# A nanobody against a PIN domain protein, one swap at a time

The target is a PIN domain-containing protein from Bacteroidota.

Target sequence: MGSRYLLDSNTVIDYVGELLPEPVAMTLDSMFNEELNISIVVYIEVLGFNGRIESMKRLQAFLDMGSIYYVNRIVALQTIAIRKKHKIKLPDAIIAATAMVHNFTLLTRNTSDFKKIEGLLIANPHEL

Starting nanobody, numbered sequentially rather than by an antibody scheme: EVQLVESGGGLVQAGGSLRLSCVASGISISDTTMAWYRQPPGNERDWVATINDDFSAIADSVKGRFTVSRDNAKNTLYLQMNSLEPEDTATYYCWDRRNKIWGQGTLVTVSS

Here is the predicted structure of the unmutated complex.
């Protein structure tokens, strides 16, 4: 297996919400059936959204299938290091730190905010 | 049958604005995911924006400048393009994900 992915909130919404091109979505279906990695921050952000009940049920069912990565001391220290060097929102810094600590590639369409973080691997799901 | 017809393209100076329209027939756009793509001259099609009943997404390269929307009563998908740059020059296509149908495209040319 090549890259292992950690999903940001937009990627979860884009995938479950059927916003991705179908060939990409089919590729991701296979990958997520094998391994789905979710930051606790993403879990909170996505399920804190006020959407239609049926859509929120699908989002929760998807997220509950994943391995949830919490903010432990190691992730917290990495988050601190990122925020000392970059002007980045705390949730995004935690997501980036989680990917770096666990050797995931961050799957995000918001590449401009993350690309400046040294050592963070990113891929855009809309361009796979 | 399902048809998508784009309009609103043309020649515009850098910094200008355009609104593209995509009128659908043979489907209700509220029942599908609709998207905008663009194909710059000599390049592959690039994703621009996607919208359905629940969610929308905008490509990072145009975030803050382009807005996707739709009018279900008019069965029309829109792309509002502001602060246009020469790099935005492309043929813009609408796409119906459910039926896998492309429109014919509308050319946008942004001059310096």

Nothing here is measured in an assay: the structures and all effects on binding are a model's predictions.

## The tip of CDR2

What happens when the first step swaps the binder's Phe55 to Leu?

Predicted affinity decreases, and the starting design remains the baseline. The Phe ring sits in a largely hydrophobic patch formed by the target's Ile13, Gly17, Leu19, Phe49 and Ser55. Leu only grazes part of this patch and nearby Arg58, while the binder's Asp60 loses its hydrogen bonds to target Ser112. Leu is also hydrophobic, but probably too small to fill the space.

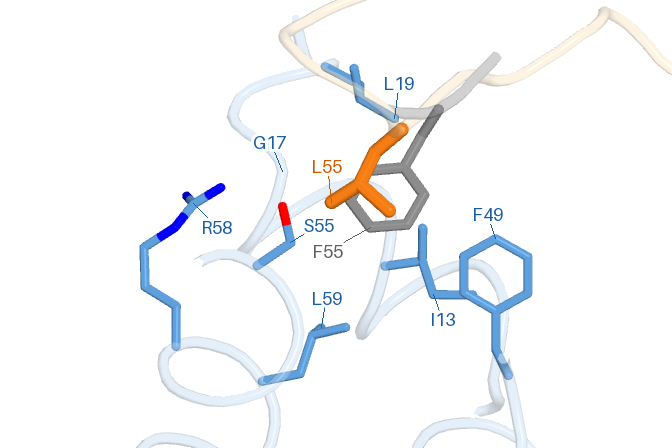
Phe55 to Leu, with the old side chain in gray, the new one in orange, and target residues including Ile13, Leu19 and Phe49 in blue. Throughout, dashed lines are the polar contacts of just the one model drawn; the discussion ignores those that don't recur across predictions.

How does the neighboring swap, Asp54 to Gln, fare?

It underperforms the baseline by a wide margin in silico and is dropped. The binder's Asp54 forms a salt bridge with target Arg52 and a hydrogen bond with target Ser55. Gln removes the charge and lengthens the side chain. The resulting complex cannot be modelled reliably, so there are no new contacts to compare.

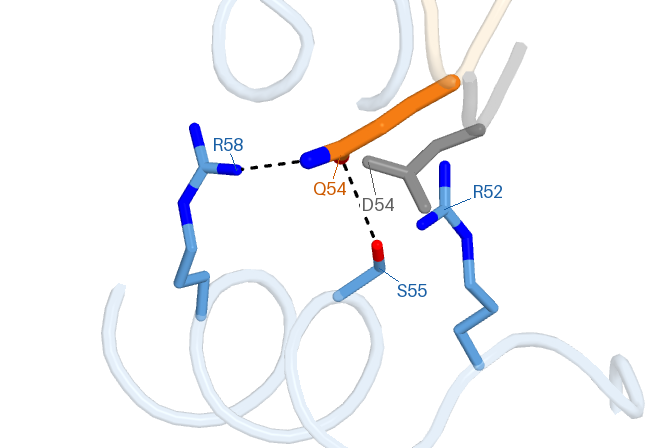
Asp54 to Gln, beside the target's Arg52, Ser55 and Arg58.

And what about Asp54 to Ser?

This swap lowers predicted affinity, so Asp54 stays. The Ser hydroxyl preserves the hydrogen bond to target Ser55, but it cannot replace the salt bridge to Arg52. Taken with the Gln result, this suggests that polarity alone is not enough, and that this part of the target prefers a negative charge.

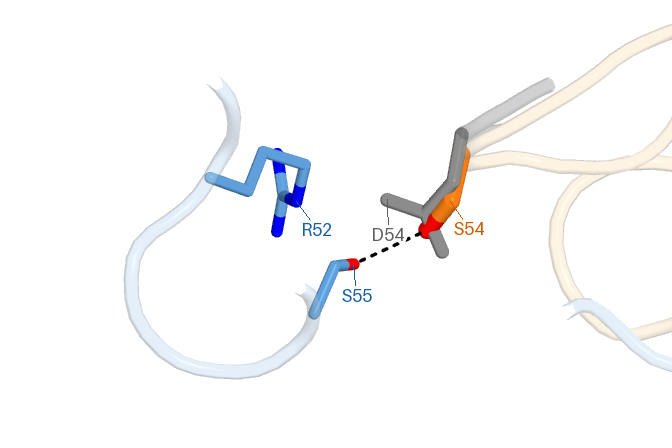
Asp54 to Ser, with the target's Arg52 and Ser55.

What does swapping Asp53 to Glu do?

Predicted affinity increases, and Glu53 joins the baseline. The binder's Asp53 only brushes target Arg52, whereas Glu lies against it and forms a salt bridge. Both side chains carry the same charge, so the gain probably comes from the reach of one extra methylene group. Elsewhere, the binder's Lys63 gains a salt bridge to target Asp113, and its Thr33 loses a hydrogen bond to the backbone of target Glu18.

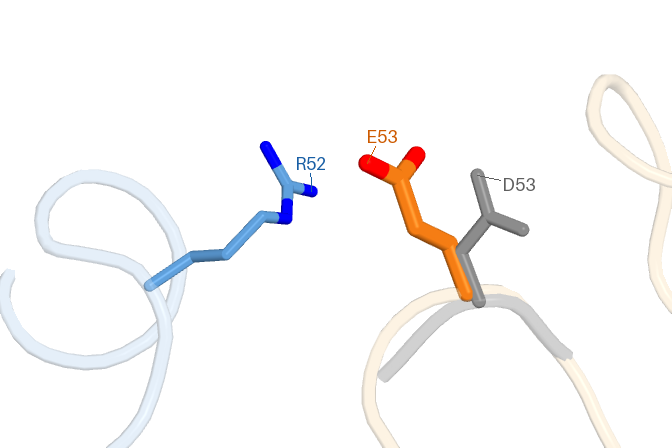
Asp53 to Glu, next to the target's Arg52.

How does the design respond to Phe55 to Asp?

It falls far below the baseline in silico, and Phe is retained. Of the ring's partners on the target, Asp keeps only Leu19. The nanobody also shifts, making new hydrogen bonds through Thr33 and Tyr37 but losing those from Thr50 to target Leu19 and from Ile58 to target Arg109. A short carboxylate probably pays heavily for shedding water in such a nonpolar patch.

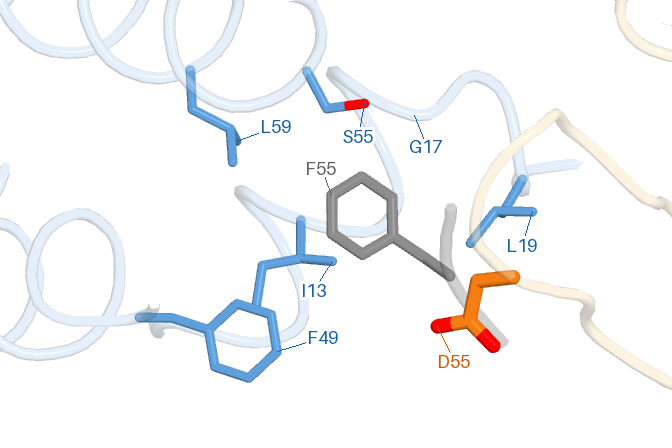
Phe55 to Asp, among target residues including Ile13, Leu19 and Phe49.

What does Phe55 to Leu do now that the binder carries Glu53?

Predicted affinity decreases sharply, and the baseline stands. With Phe, the binder still covers the target patch around Ile13, Leu19 and Phe49; with Leu, it has no dependable placement. Leu has now fallen short in two backgrounds, which supports the idea that this site needs the broad surface of a ring.

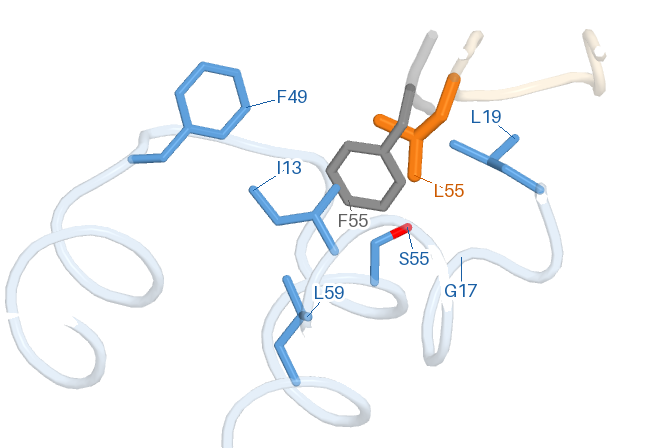
Phe55 to Leu in the Glu53 design, near the target's Ile13, Leu19, Phe49 and Leu59.

## Around the target's Glu18 and Leu19

What comes of swapping Ala57 to Tyr, further along CDR2?

The variant strongly underperforms in silico and is set aside. In the baseline, the small methyl group of Ala57 rests against target Leu19. The Tyr design yields no trustworthy structure of the complex, so crowding by the much larger side chain is a plausible explanation that the contacts cannot confirm.

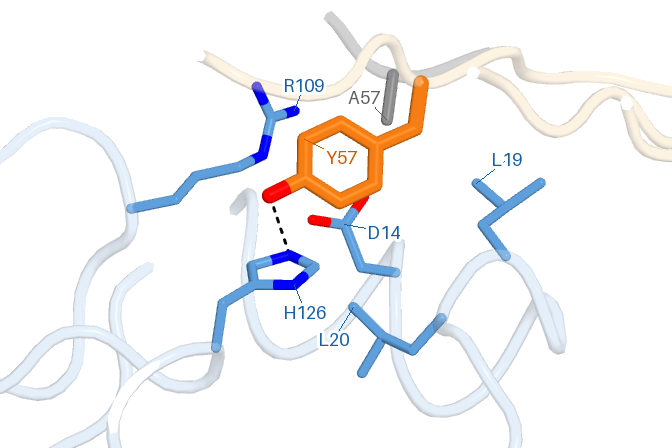
Ala57 to Tyr, with the target's Asp14, Leu19, Leu20, Arg109 and His126.

Over in CDR3, what is the effect of Arg97 to Tyr?

Predicted affinity is about the same, and Arg97 is kept. Arg forms a salt bridge with target Glu18. Tyr instead lies along the target's Leu19, Leu20 and Pro21 and hydrogen bonds to the Leu19 backbone. Meanwhile, the binder's Thr50 loses its own bond to that backbone, Phe55 parts from target Phe49, and Lys63 loses its salt bridge. The gains and losses appear to cancel.

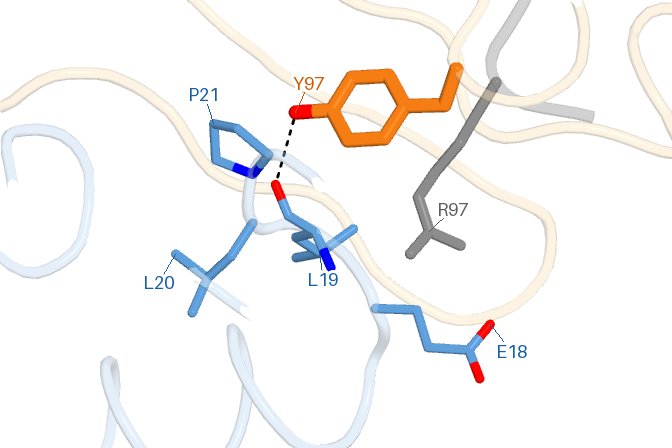
Arg97 to Tyr, alongside the target's Glu18, Leu19, Leu20 and Pro21.

Back in CDR2, how does Ser56 to Pro turn out?

There is a large decrease in predicted affinity, so Ser56 stays. Ser makes only glancing contact with target Leu19, yet the Pro variant cannot be placed on the target with confidence. Pro restricts the backbone and removes its amide hydrogen, which may distort the loop that presents the binder's Glu53, Asp54 and Phe55.

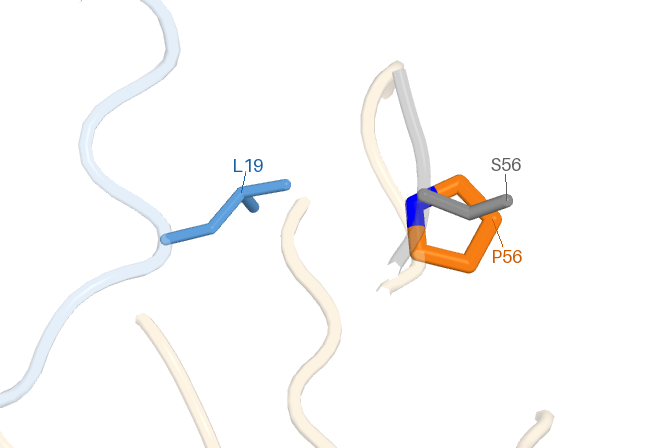
Ser56 to Pro, near the target's Leu19.

What if the next step takes Phe55 to Arg?

In silico, this design does far worse than the baseline and is discarded. Phe lies against the target's Ile13, Leu19, Phe49 and their neighbors, while Arg gives no reliable arrangement to inspect. Arg has plenty of length, but its flexible chain and charged tip are probably poor substitutes for a nonpolar ring. Charges of both signs have now fared badly here.

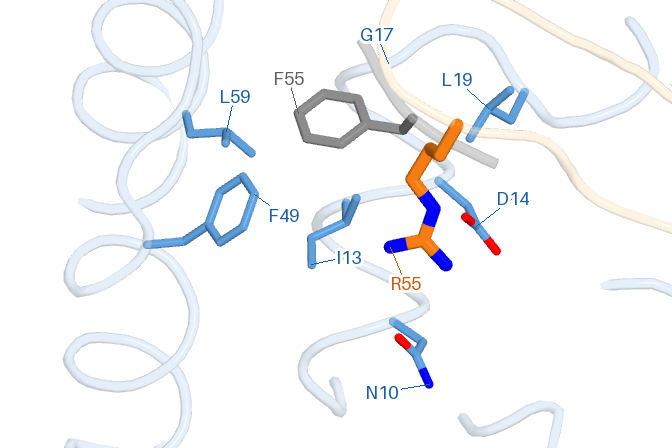
Phe55 to Arg, with target residues including Ile13, Asp14, Leu19 and Phe49.

In CDR1, what follows from Thr33 to Ile?

The new design outperforms the baseline in silico, and Ile33 is carried forward with Glu53. By this step, Thr33 has lost its original hydrogen bond and scarcely reaches target Glu18. Ile settles against that residue, so replacing an idle hydroxyl with more hydrocarbon may improve the fit. Contact with target Leu19 also passes from the binder's Phe55 to its Asn52, so the benefit may not be purely local.

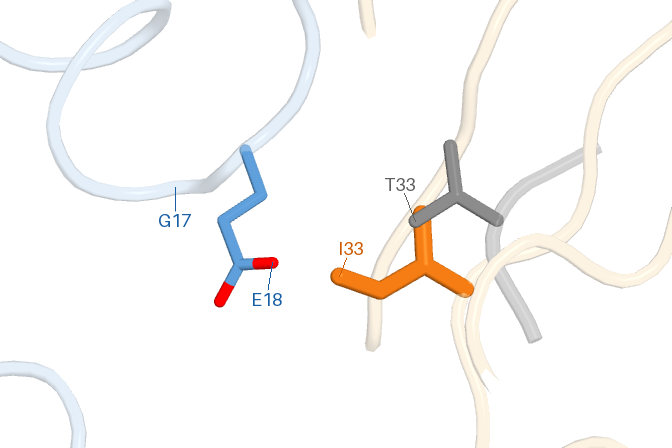
Thr33 to Ile, beside the target's Gly17 and Glu18.

## Along CDR2, between the target's Phe49 and Arg109

How does Ser56 to Asp compare with this baseline?

Predicted affinity hardly moves, and the swap is not adopted. Both side chains merely skim the target's Leu19 and Arg109, and Asp forms no salt bridge with the latter. A new hydrogen bond from the binder's Asp60 to target Thr111 brings no clear benefit. Tolerance of Asp fits the idea that the trouble with Pro lies in the backbone.

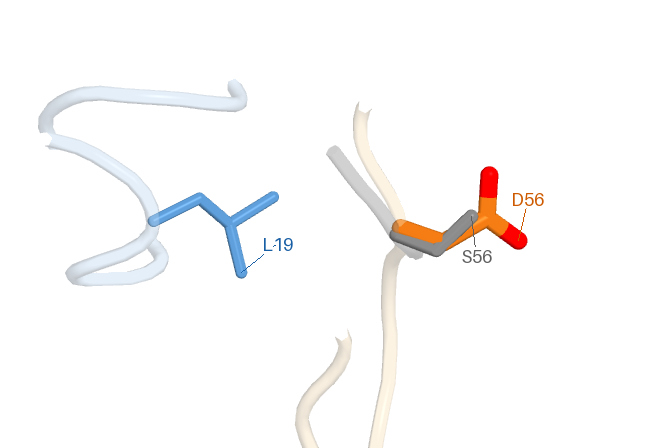
Ser56 to Asp, near the target's Leu19.

Where does Phe55 to Trp leave the design?

It performs on a par with the baseline in silico, so Phe55 remains. At this stage Phe rests on the target's Ile13 and Phe49. Trp keeps Ile13 and trades Phe49 for Gly17, Ser55 and Leu59. It is the only replacement tried here that holds its own, suggesting that a large aromatic side chain matters more than the exact set of partners.

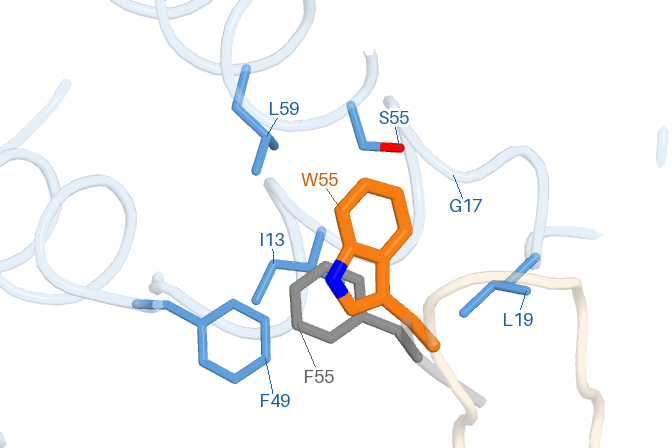
Phe55 to Trp, among target residues including Ile13, Gly17, Phe49, Ser55 and Leu59.

What is the result of Ala57 to Ser?

The swap increases predicted affinity, and the baseline now holds Ile33, Glu53 and Ser57. Ser keeps Ala's contact with target Leu19 and adds a hydrogen bond to target Arg109, which also gains a salt bridge from the binder's framework residue Asp60. The binder's Lys63 gives up a hydrogen bond to target Asn110. The hydroxyl seems to offer Arg109 a polar partner while adding very little bulk.

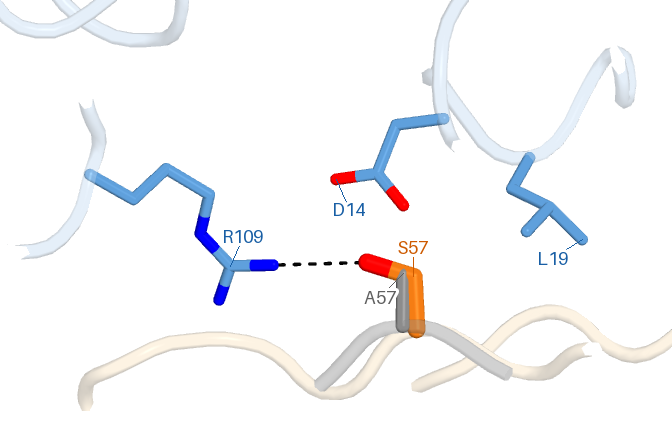
Ala57 to Ser, with the target's Asp14, Leu19 and Arg109.

How does the binder take Asp54 to Glu?

Predicted affinity is essentially unchanged, and Asp54 is kept. Both acids lie against the target's Gly51 and Arg52 and hydrogen bond to the Arg52 backbone. Glu also leans on the target's Phe49 and Ser55 but loses the hydrogen bond to Ser55. Since the similarly sized Gln does so poorly, charge seems more important than length, although Gln was tried before Glu53 took over the salt bridge.

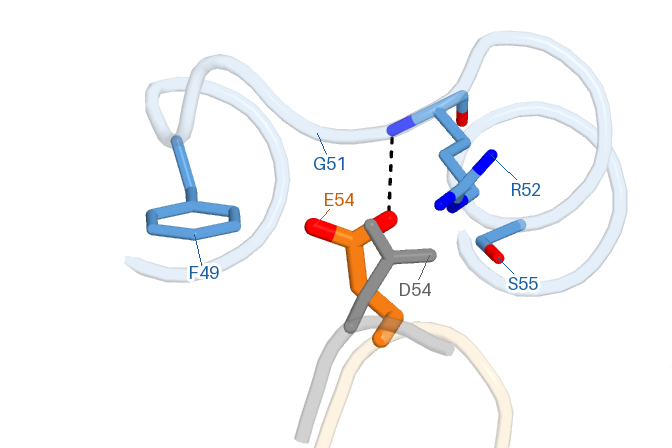
Asp54 to Glu, beside the target's Phe49, Gly51, Arg52 and Ser55.

What happens with Ile58 to Leu?

The two designs are about level in silico, and the baseline keeps Ile58. This binder residue hydrogen bonds to target Arg109 through its backbone, which Leu does as well. Elsewhere, the binder's Asp54 gains contact with target Phe49, while its Lys63 comes close to the similarly charged Arg109. Those changes may be minor or may offset each other.

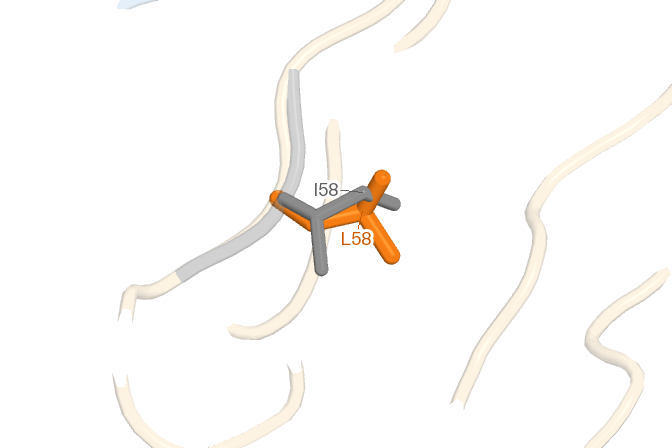
Ile58 to Leu, with no target residue close enough to be drawn.

And how does Ser57 to Tyr fare?

Predicted affinity drops steeply, so Ser57 stays. Tyr spreads across the target's Asp14, Leu19, Leu20, Arg109 and His126, and hydrogen bonds to His126. However, Arg109 loses its hydrogen bonds from the binder's Ser57 and Ile58, along with its salt bridge to Asp60, and the positive Lys63 moves close to it. The ring probably disrupts a polar network worth more than the added surface, a reading consistent with the earlier Ala57 to Tyr result.

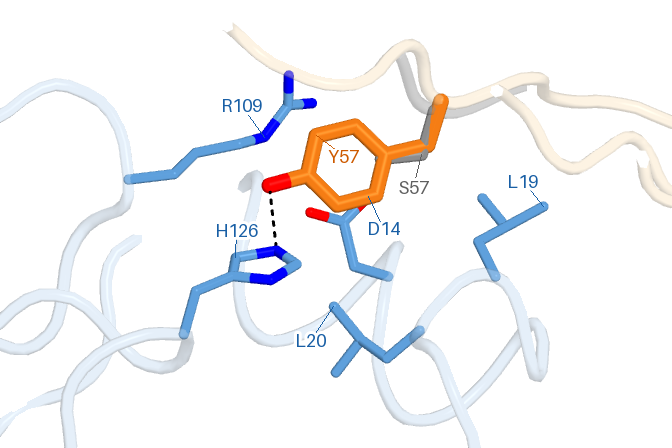
Ser57 to Tyr, with the target's Asp14, Leu19, Leu20, Arg109 and His126.

## CDR1

What does Ile29 to Asp do?

It leaves predicted affinity about where it was, and Ile29 is retained. Neither side chain makes lasting contact with the target. That is probably why exchanging a hydrophobic residue for a charged one, so costly at binder position 55, makes little difference here.

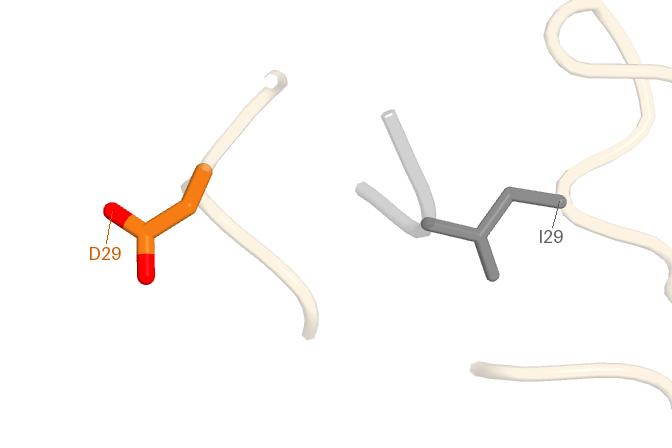
Ile29 to Asp, with the old binder laid onto the new pose and no target residue near enough to show.

## The whole interface

Which design comes out best?

The nanobody combining Thr33 to Ile, Asp53 to Glu and Ala57 to Ser does. It far outperforms the starting design in silico, and its interface is modelled with confidence.

Final sequence: EVQLVESGGGLVQAGGSLRLSCVASGISISDTIMAWYRQPPGNERDWVATINEDFSSIADSVKGRFTVSRDNAKNTLYLQMNSLEPEDTATYYCWDRRNKIWGQGTLVTVSS

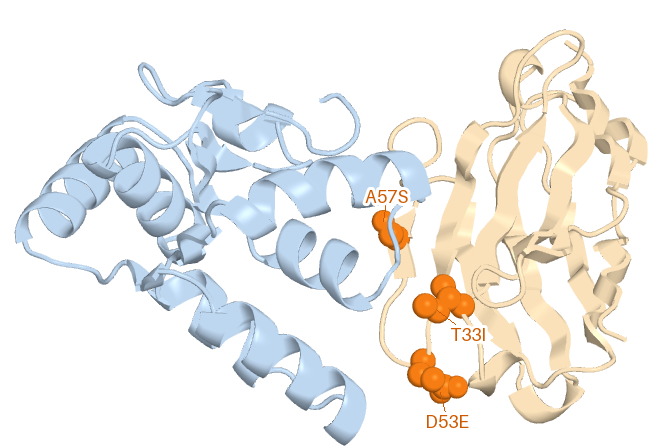
The final complex, with the target in pale blue, the binder in pale orange and the side chains that differ from the start as orange spheres.

What does this target want from a binder?

The predictions favor an interface built around CDR2. Binder position 55 calls for a large aromatic side chain, Phe or Trp, in the hydrophobic patch around the target's Ile13, Phe49 and Leu59. Next to it, acids suit the region around target Arg52: Glu at 53 reaches far enough for a salt bridge, and either Asp or Glu serves at 54. At 57, the small, polar Ser is favored, joining the Ile58 backbone and Asp60 in holding target Arg109.

Outside CDR2, Ile is preferred to Thr at binder position 33, against target Glu18. In the final model, the binder's Thr50 and Asn52 hydrogen bond to the target backbone at Leu19 and Gly17, and its framework Trp47 rests on Pro21 and His126. CDR3 supplies positive charge, with Arg97 and Arg98 pairing with target Glu18 and Lys100 with Glu22. Among these supporting residues only Arg97 is varied, and Tyr does about as well.

The predictions argue against Leu or a charged residue at binder position 55, neutral replacements for the acid at 54, Pro at 56 and a bulky ring at 57, where touching more of the target comes at the expense of the bonds to its Arg109.